Mutating an antibody against a DUF7665 domain-containing protein

The surface this antibody covers is built from helices and loops, with a patch of aromatic and aliphatic side chains bordered by charged ones. It belongs to a DUF7665 domain-containing protein from Bacteroidota, and the sequence used may be just one domain of that protein. All structures and binding effects described here come from computation, not from measurement.

Target sequence: MKPDLLQFKQHVSEAGFQTGVDSDMWGIVDEDPEYPNWPLVIICVQAAPKDNHPDKYHFRFDLSGYPSQAPTACPWDVELQGRLPNEKWPKGSKFVSNTFNPAWNPNALYAPCDRLAMPGHEGWQAVFPELWWKPTFKIQAYLHFLHRLLNSADYANY

Starting antibody, heavy and light variable domains: VH: QVQLVQSGAEVRKPGASTKVSCKASGYTFMFYLFHWVRQAPGQGLEWMGIINYDSGTATYAQKLQGRVTMTRDTSTSTVYMELSSLRSEDTAVYYCARQDSFFSPGGFMFEYWGQGTLVTVSS VL: QSVLTQPSSVSGTPGQRVTISCSGSSSNIVIEGVNWYQQLPGTAPKLLIYGNNERDSGVPDRFSGSKSGTSASLAISGLQSEDEADYYCAAWDDSVITLVFGGGTKLTVL

The two are predicted to dock like this:
Amino acid sequence: MKPDLLQFKQHVSEAGFQTGVDSDMWGIVDEDPEYPNWPLVIICVQAAPKDNHPDKYHFRFDLSGYPSQAPTACPWDVELQGRLPNEKWPKGSKFVSNTFNPAWNPNALYAPCDRLAMPGHEGWQAVFPELWWKPTFKIQAYLHFLHRLLNSADYANY
Amino acid sequence: QVQLVQSGAEVRKPGASTKVSCKASGYTFMFYLFHWVRQAPGQGLEWMGIINYDSGTATYAQKLQGRVTMTRDTSTSTVYMELSSLRSEDTAVYYCARQDSFFSPGGFMFEYWGQGTLVTVSS
Amino acid sequence: QSVLTQPSSVSGTPGQRVTISCSGSSSNIVIEGVNWYQQLPGTAPKLLIYGNNERDSGVPDRFSGSKSGTSASLAISGLQSEDEADYYCAAWDDSVITLVFGGGTKLTVL
């Protein structure tokens, strides 16, 4: 078993992750315990109910080198089995639109916890120490961030 | 609409402290960043530091390190800047400004500013 | 000394086009680009231009920004008396990991 997969499986079995599942905040979509698509895992995150907007979003996480390396996520269309079309990405005001920014990179989120956003933004360590990915972090740190964005007053408020 | 309303003008003696408040009307998202920028009479803008509203984590300009403290109270949507050991050269208008995004590829932008608070340091 | 260098003053007459320069370095203007702020007498600064050339909401199209290498420029066409103000460029600086402002340019409309 790959070391990163072993760590991920341990982390998602822990109370920190499972409390989020039990509270309907997030869930792993791929139920196969062997994770045949490793390092790619689809996780859904619940959003605040808003007219004409989804009440949840799926994210494809690339967990290569987890947790020593930060995850990278992008919005995912489980019906099409591909990247969520740009017009269907989460919408909102500043932090929401800044994070969910396909024009910047359609395969990543613009955030201190995302591996593809971190290079060139080392100042984020000082300003966002609670989000800047560290090897001691677990996937729920990224999921809490997404859940807070998708349940903020800025979500779907534009 | 977003408004940042600052506390009123203050007069302080050298060696004292001042604490300026900045209250956001409307919604304050937990990851918003608040900057403090000051302007001495007839001078340009000087960045003092930044506070993360959610965590309360603050980073200060090197020349002010040790004299400035930035805090927030999420129950009142208010951020604070306290400057201690005041000197006459600390006489300035103090502005708060809000950053509503991570550092964007186009740089920082402060779309919302407080009205400013004049702090006068005189003996 | 300001990390971003601006002329201390610029003047023009109504209807003219004026430019305000902002000289920086590879550690600031090149990295994240430049923003421009207008400060009218007795008021807080107001965002005009972000991301080198994007106008903030409500800013007239006679204001424009550009960047070339380590320099940026704010241009004001069709100059009006209400444009008389102080103008500041600002950029993120990776070498000192802080936000820096230019020294400011006083625009006088004659």

Antibody residues carry H: for the heavy chain or L: for the light chain, and target residues have no prefix. Numbering runs sequentially along each chain and follows no antibody scheme.

At the start, the heavy chain makes most of the contacts. Its CDR-H1 loop lies along Phe95 and the stretch from Phe145 to Asp154, CDR-H2 meets Ala126 through Glu130 and also Arg148, and CDR-H3 reaches Lys94, Asn98 and the hydrophobic patch. Each mutant is made from, and compared with, the best design so far, called the reference.

Would swapping the reference for the H:Asp100Tyr, H:Phe102Leu mutant improve predicted binding? No, it is a setback. In CDR-H3, H:Asp100 rests against Lys94, while H:Phe102 fills a hydrophobic pocket lined by Phe95, Tyr110, Pro112, Trp124, Phe128, Leu131 and Phe145. Leucine may fill that space less well, but the mutant cannot be placed reliably on the target, so its contacts are unknown.

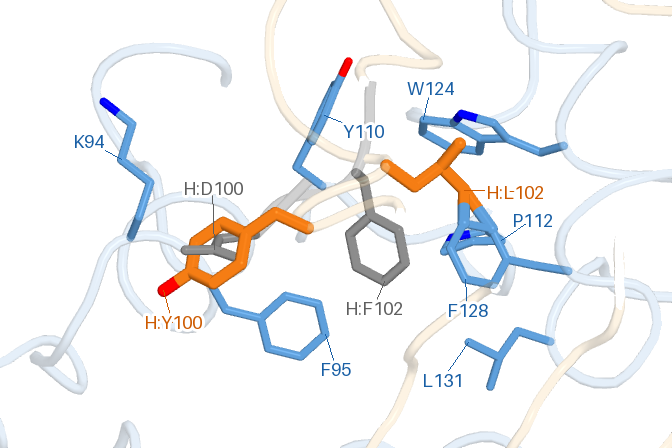
H:Phe102Leu and H:Asp100Tyr near Lys94, Phe95, Trp124 and Phe128, with old side chains in gray, new ones in orange and target residues in blue. These views use one predicted model apiece and draw its polar contacts as dashes; the text follows the consensus of the predictions, so the two can differ.

Is the H:Phe102Val, H:Glu111Tyr mutant predicted to bind worse than the reference? Yes, it is worse. Valine is smaller still than leucine, and tyrosine removes the charge with which H:Glu111, also in CDR-H3, forms a salt bridge to Lys94. Again the modelled placement is too uncertain to show which change matters.

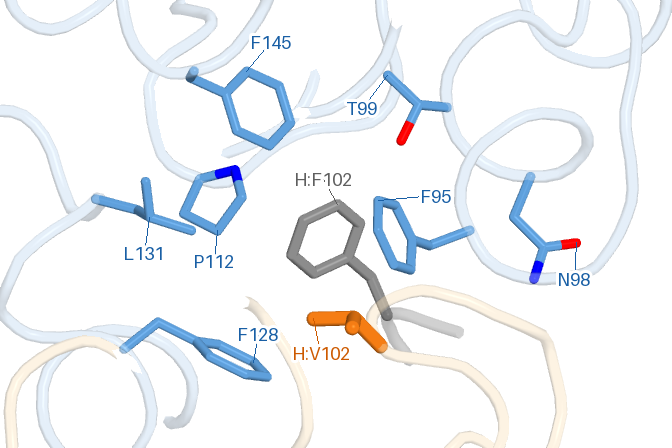
H:Phe102Val with Phe95, Pro112, Phe128, Leu131 and Phe145.

What happens to predicted binding in the H:Met30Leu, H:Phe102Gly mutant? It likely goes up a great deal. In CDR-H1, methionine lay against Arg148, and leucine only grazes Arg148 and Asp154. Glycine gives up the pocket, just brushing Phe95, but its neighbors adjust: H:Phe103 now presses against Phe95 and Tyr110, and H:Ser101 makes a backbone hydrogen bond to Asn98. Glycine's flexibility may permit a rearrangement that leucine and valine do not, though its share of the gain is not isolated. This mutant becomes the reference.

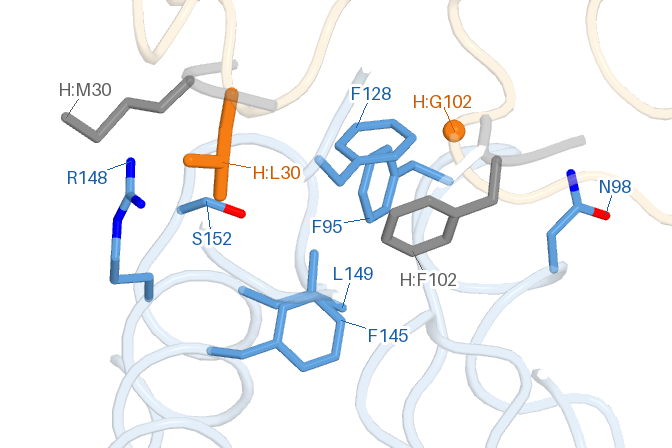
H:Phe102Gly and H:Met30Leu with Phe95, Asn98, Phe128, Arg148 and Leu149.

Would moving to the H:Phe29Ser, H:Phe31Tyr mutant improve predicted binding? Yes, it is an improvement. H:Phe29 has no lasting contact in the reference, whereas serine hydrogen-bonds to Asp154, as H:Tyr27 now does too. H:Phe31 lay against Phe95, Leu131, Phe145 and Arg148. Tyrosine keeps Phe95, leans on Leu149 and hydrogen-bonds to that residue's backbone. Hydroxyl groups seem to suit this partly polar edge, and both mutations are carried forward.

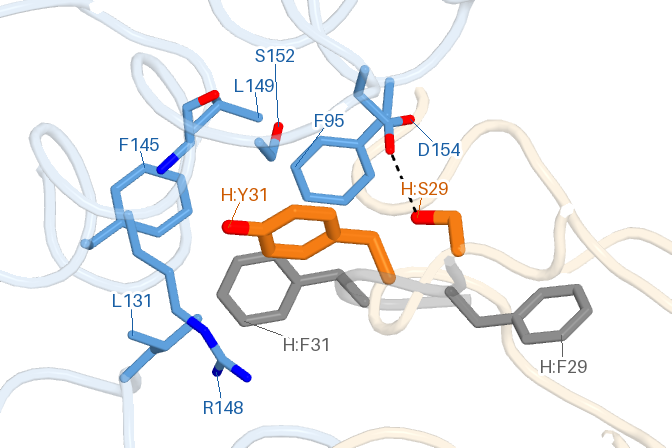
H:Phe31Tyr and H:Phe29Ser with Phe95, Arg148, Leu149 and Asp154.

Is the H:Asp100Asn, H:Phe103Ile mutant expected to bind worse than the reference? Yes, it is far worse. H:Phe103 by now occupies the pocket that H:Phe102 once held. Isoleucine keeps much of that lining but loses Ala111 and Leu131, while position 100 merely trades a glancing contact with Phe95 for one with Lys94. A branched side chain probably fits these aromatic walls less well than a flat ring, though the lost charge may also count.

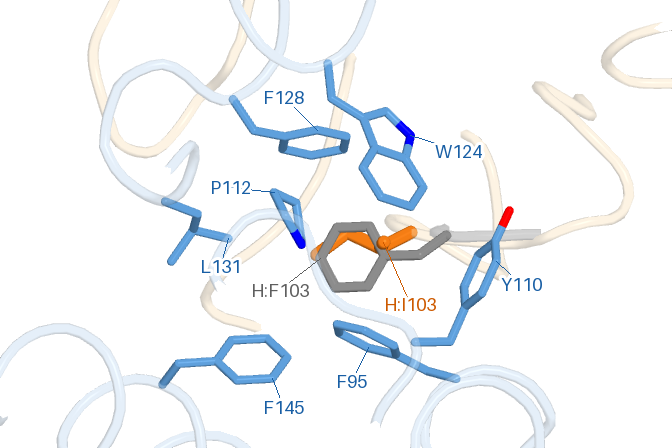
H:Phe103Ile with Phe95, Tyr110, Trp124, Phe128, Leu131 and Phe145.

What happens to predicted binding in the H:Phe108Leu, H:Tyr112Phe mutant? It likely goes down. Both positions are in CDR-H3. H:Phe108 covers Gly123 and Val127, which leucine fails to hold, and position 112 loses its faint touch on Lys94. L:Trp92 also comes away from Gly123. A glycine leaves an open spot on the target's helix, and broad rings may cover it best.

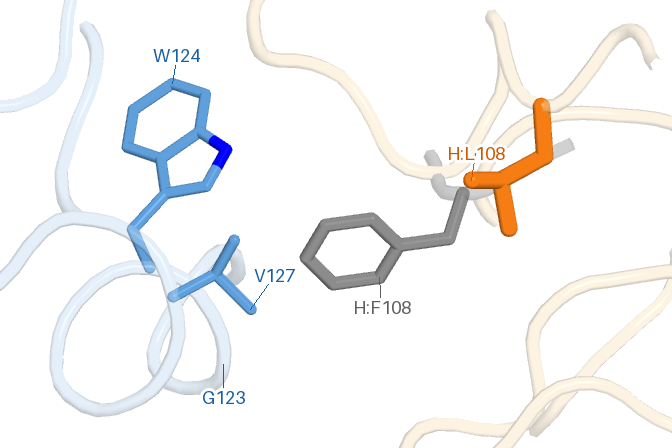
H:Phe108Leu with Gly123, Trp124 and Val127.

Would replacing the reference with the H:Asp54Gly, H:Ser55Ala mutant improve predicted binding? No, it is a step back. H:Asp54 in CDR-H2 forms a salt bridge with Arg148 but also sits near the like charge of Glu130, and glycine removes both interactions. Position 55 skims Glu130 as either serine or alanine. The salt bridge appears to be worth more than the repulsion costs.

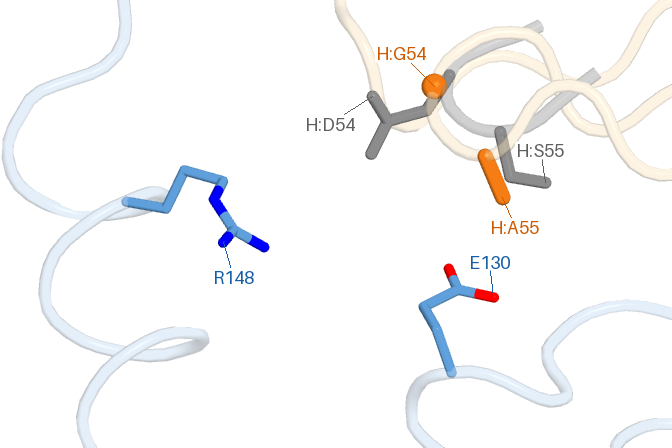
H:Asp54Gly and H:Ser55Ala with Glu130 and Arg148.

Is the H:Asp100Thr, H:Glu111Phe mutant predicted to bind worse than the reference? No, it is about equivalent, and the reference stays. Threonine drops a marginal contact with Phe95, and phenylalanine replaces the Lys94 salt bridge with a light touch. Elsewhere H:Tyr27 lets go of Ala153 and Asp154, while H:Leu30 and H:Tyr31 gain contacts. The Lys94 bridge looks dispensable, or at least easily compensated.

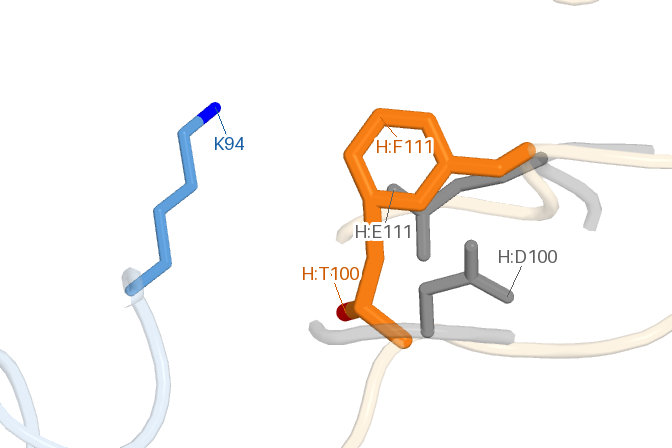
H:Glu111Phe and H:Asp100Thr near Lys94, with the old binder overlaid on the new pose.

What happens to predicted binding in the H:Asp54His, H:Ser104Arg mutant? It likely falls sharply. Histidine lacks the negative charge that pairs with Arg148, and arginine adds bulk and positive charge where H:Ser104 of CDR-H3 only brushes Asn98 and Tyr110. No trustworthy arrangement of the complex emerges, so suspicion of position 54 rests on chemistry and the earlier glycine result.

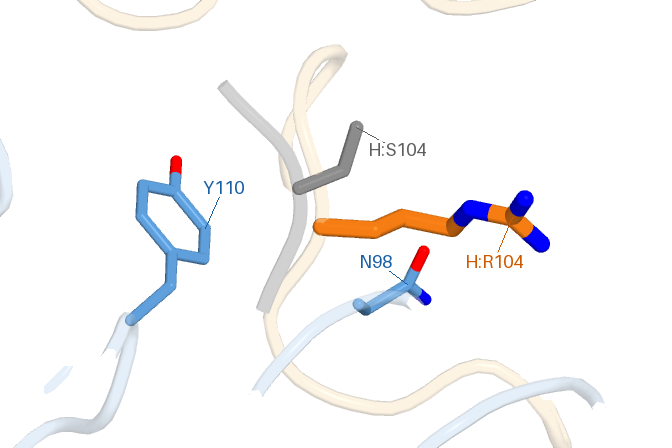
H:Ser104Arg with Asn98 and Tyr110.

Would taking the H:Ser29Gly, H:Phe103Leu mutant improve predicted binding? No, it is a setback. Glycine forfeits the hydrogen bond to Asp154. Leucine stays in the pocket and gains a backbone hydrogen bond to Asn98, but no longer reaches Tyr110, Ala111 or Leu131. As with isoleucine, the pocket seems underfilled, although either mutation could account for the decline.

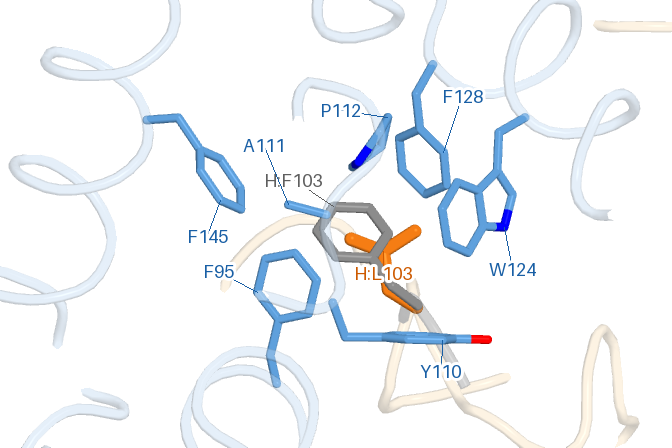
H:Phe103Leu with Phe95, Tyr110, Ala111, Trp124 and Phe128.

Is the H:Tyr27Phe, H:Ser104Arg mutant expected to bind worse than the reference? No, it is better. Phenylalanine gives up the tyrosine's contact with Ala153 and hydrogen bond to Asp154, and arginine grazes Asn98 and Tyr110 just as serine did. Neither contact explains the gain, which may come indirectly from H:Leu30 settling against Phe95, Arg148 and Ser152. The Lys94 salt bridge of H:Glu111 also disappears. Since arginine is tolerated here, the earlier drop points more toward H:Asp54His. This mutant becomes the reference.

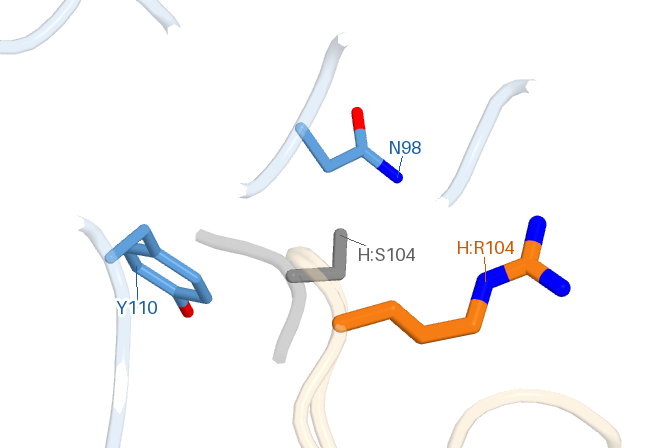
H:Ser104Arg beside Asn98 and Tyr110.

What happens to predicted binding in the H:Leu33Ala, H:Asp54Asn mutant? It likely drops a long way. H:Leu33 in CDR-H1 nestles against Val127 and Phe128, whereas alanine scarcely reaches Val127. Asparagine has aspartate's shape without its charge, and the Arg148 salt bridge gives way to a faint contact with Glu130. H:Tyr31 also loses a hydrogen bond to Arg148. Losing hydrophobic cover and charge pairing together plausibly explains the large effect.

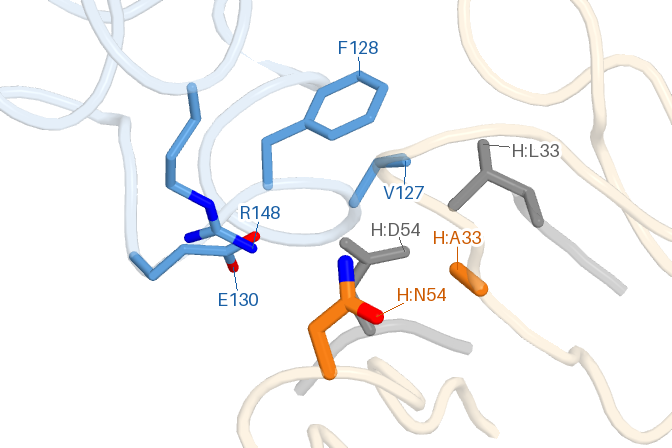
H:Leu33Ala and H:Asp54Asn with Val127, Phe128, Glu130 and Arg148.

Would exchanging the reference for the H:Pro105Ile, L:Ile97Val mutant improve predicted binding? No, it loses ground. H:Pro105 in CDR-H3 rests on Asn98 and Tyr110, but isoleucine moves over to Trp124, Val127 and Phe128. In CDR-L3, valine remains as peripheral as isoleucine, brushing Gly123 as well as Ala126. Proline restricts the backbone, so it may be holding the loop in a useful shape.

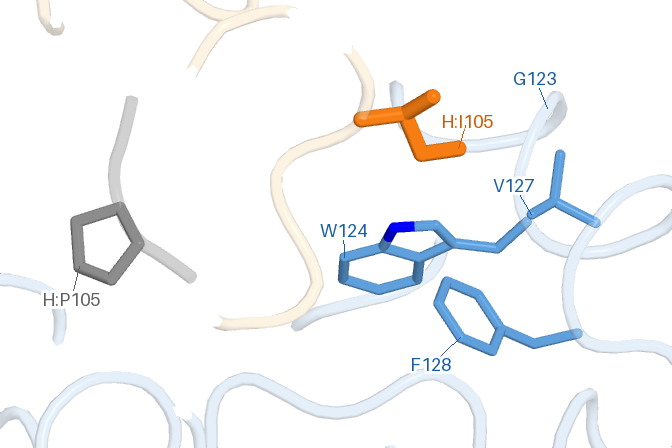
H:Pro105Ile with Gly123, Trp124, Val127 and Phe128, the old binder overlaid on the new pose.

Is the H:Tyr32Thr, H:Pro105Ile mutant predicted to bind worse than the reference? Yes, it is worse. Position 32 in CDR-H1 has no persistent target contact with either side chain. Isoleucine again leaves Asn98 and Tyr110 for Trp124, Val127 and Phe128, while H:Leu30 and H:Ser101 slip off Phe95. The new hydrophobic contacts apparently do not repay what is lost.

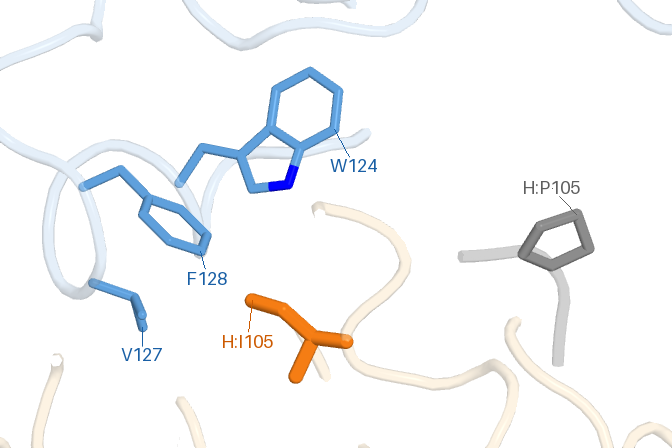
H:Pro105Ile with Trp124, Val127 and Phe128, the old binder overlaid on the new pose.

What happens to predicted binding in the H:Phe27Tyr, H:Gly107Leu mutant? It likely goes down steeply. Neither original residue keeps hold of the target. The restored tyrosine meets Lys94, and leucine in CDR-H3 meets Gly123, Trp124 and Val127. However, H:Leu30 loses Phe95, and H:Tyr31 and H:Asn52 lose Phe128. The added bulk may push the antibody out of its closer fit.

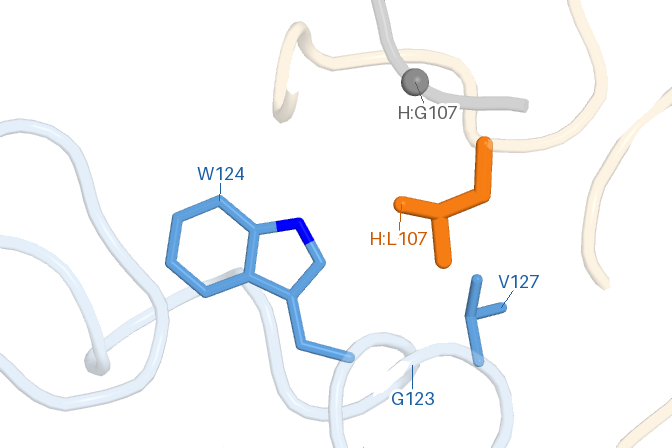
H:Gly107Leu with Gly123, Trp124 and Val127.

Would switching to the H:Phe27Tyr, L:Gly33Tyr mutant improve predicted binding? No, it is a major setback. Both positions gain contacts they lacked: H:Tyr27 lies against Ala153 and hydrogen-bonds to Asp154, and L:Tyr33 in CDR-L1 reaches His121. Meanwhile H:Asn52 loses its hydrogen bonds to Glu130 and the Val127 backbone, and H:Pro105 leaves Asn98. Gains at the rim seem to come at the expense of more central contacts.

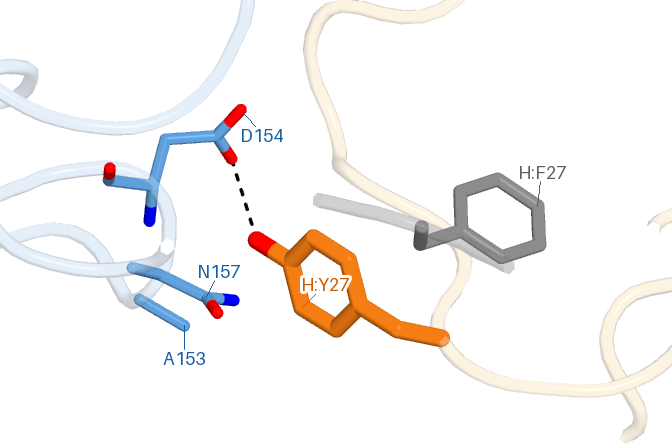
H:Phe27Tyr with Ala153, Asp154 and Asn157, the old binder overlaid on the new pose.

Is the H:Thr57Val, H:Pro105Ile mutant expected to bind worse than the reference? Yes, it is much worse. Valine in CDR-H2 rests on Pro129 just as threonine does. Isoleucine this time finds no stable partner, while H:Ser101 loses Phe95 and H:Phe108 loses Val127. Every mutant carrying H:Pro105Ile gives up that position's contacts with Asn98 and Tyr110 and fares worse, which supports a structural role for proline, though the mutation is never tested alone.

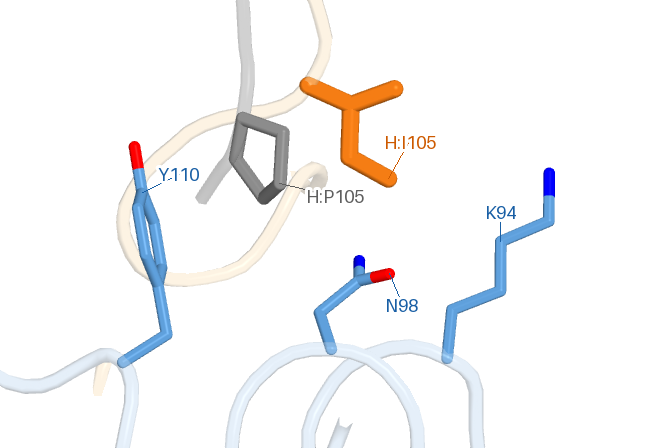
H:Pro105Ile with Lys94, Asn98 and Tyr110.

The best design overall carries H:Tyr27Phe, H:Phe29Ser, H:Met30Leu, H:Phe31Tyr, H:Phe102Gly and H:Ser104Arg, with the light chain unchanged. It is predicted to bind far better than the starting antibody, and its interface is modelled with confidence.

Final sequence: VH: QVQLVQSGAEVRKPGASTKVSCKASGFTSLYYLFHWVRQAPGQGLEWMGIINYDSGTATYAQKLQGRVTMTRDTSTSTVYMELSSLRSEDTAVYYCARQDSGFRPGGFMFEYWGQGTLVTVSS VL: QSVLTQPSSVSGTPGQRVTISCSGSSSNIVIEGVNWYQQLPGTAPKLLIYGNNERDSGVPDRFSGSKSGTSASLAISGLQSEDEADYYCAAWDDSVITLVFGGGTKLTVL

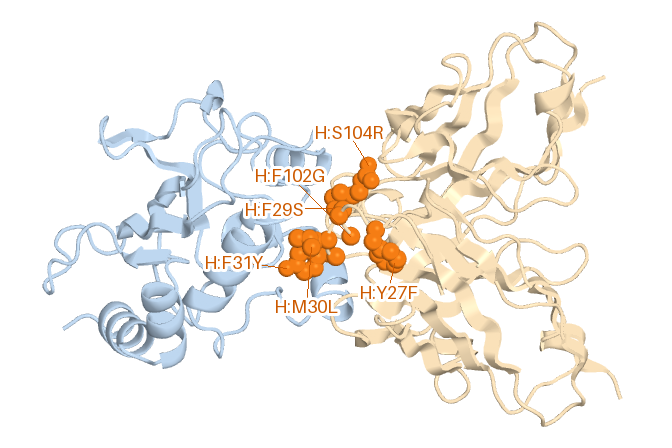
The whole final complex, with the target in pale blue, the binder in pale orange and side chains that differ from the start as orange spheres.

So what does this target want from a binder? With the caution that the mutations all come in pairs, the predictions favor an aromatic ring in the pocket formed by Phe95, Pro112, Trp124, Phe128, Leu131 and Phe145. H:Phe103 supplies it, in a loop with glycine at H:102 and proline at H:105. Around the pocket they favor hydrophobic cover: H:Leu30 and H:Tyr31 against Phe95, H:Leu33 against Val127 and Phe128, and H:Phe108 over Gly123 and Val127.

At the polar border, they favor a negative charge at H:54 facing Arg148, along with hydrogen bonds from H:Tyr31 to Arg148, H:Ser29 to Asp154, and H:Asn52 to Glu130 and the Val127 backbone. A salt bridge to Lys94 appears optional. They disfavor shrinking H:Phe103, H:Phe108 or H:Leu33, removing the charge of H:Asp54, replacing H:Pro105 with isoleucine, and putting bulk at H:Gly107 or L:Gly33 while restoring H:Tyr27, where new contacts come with the loss of established ones.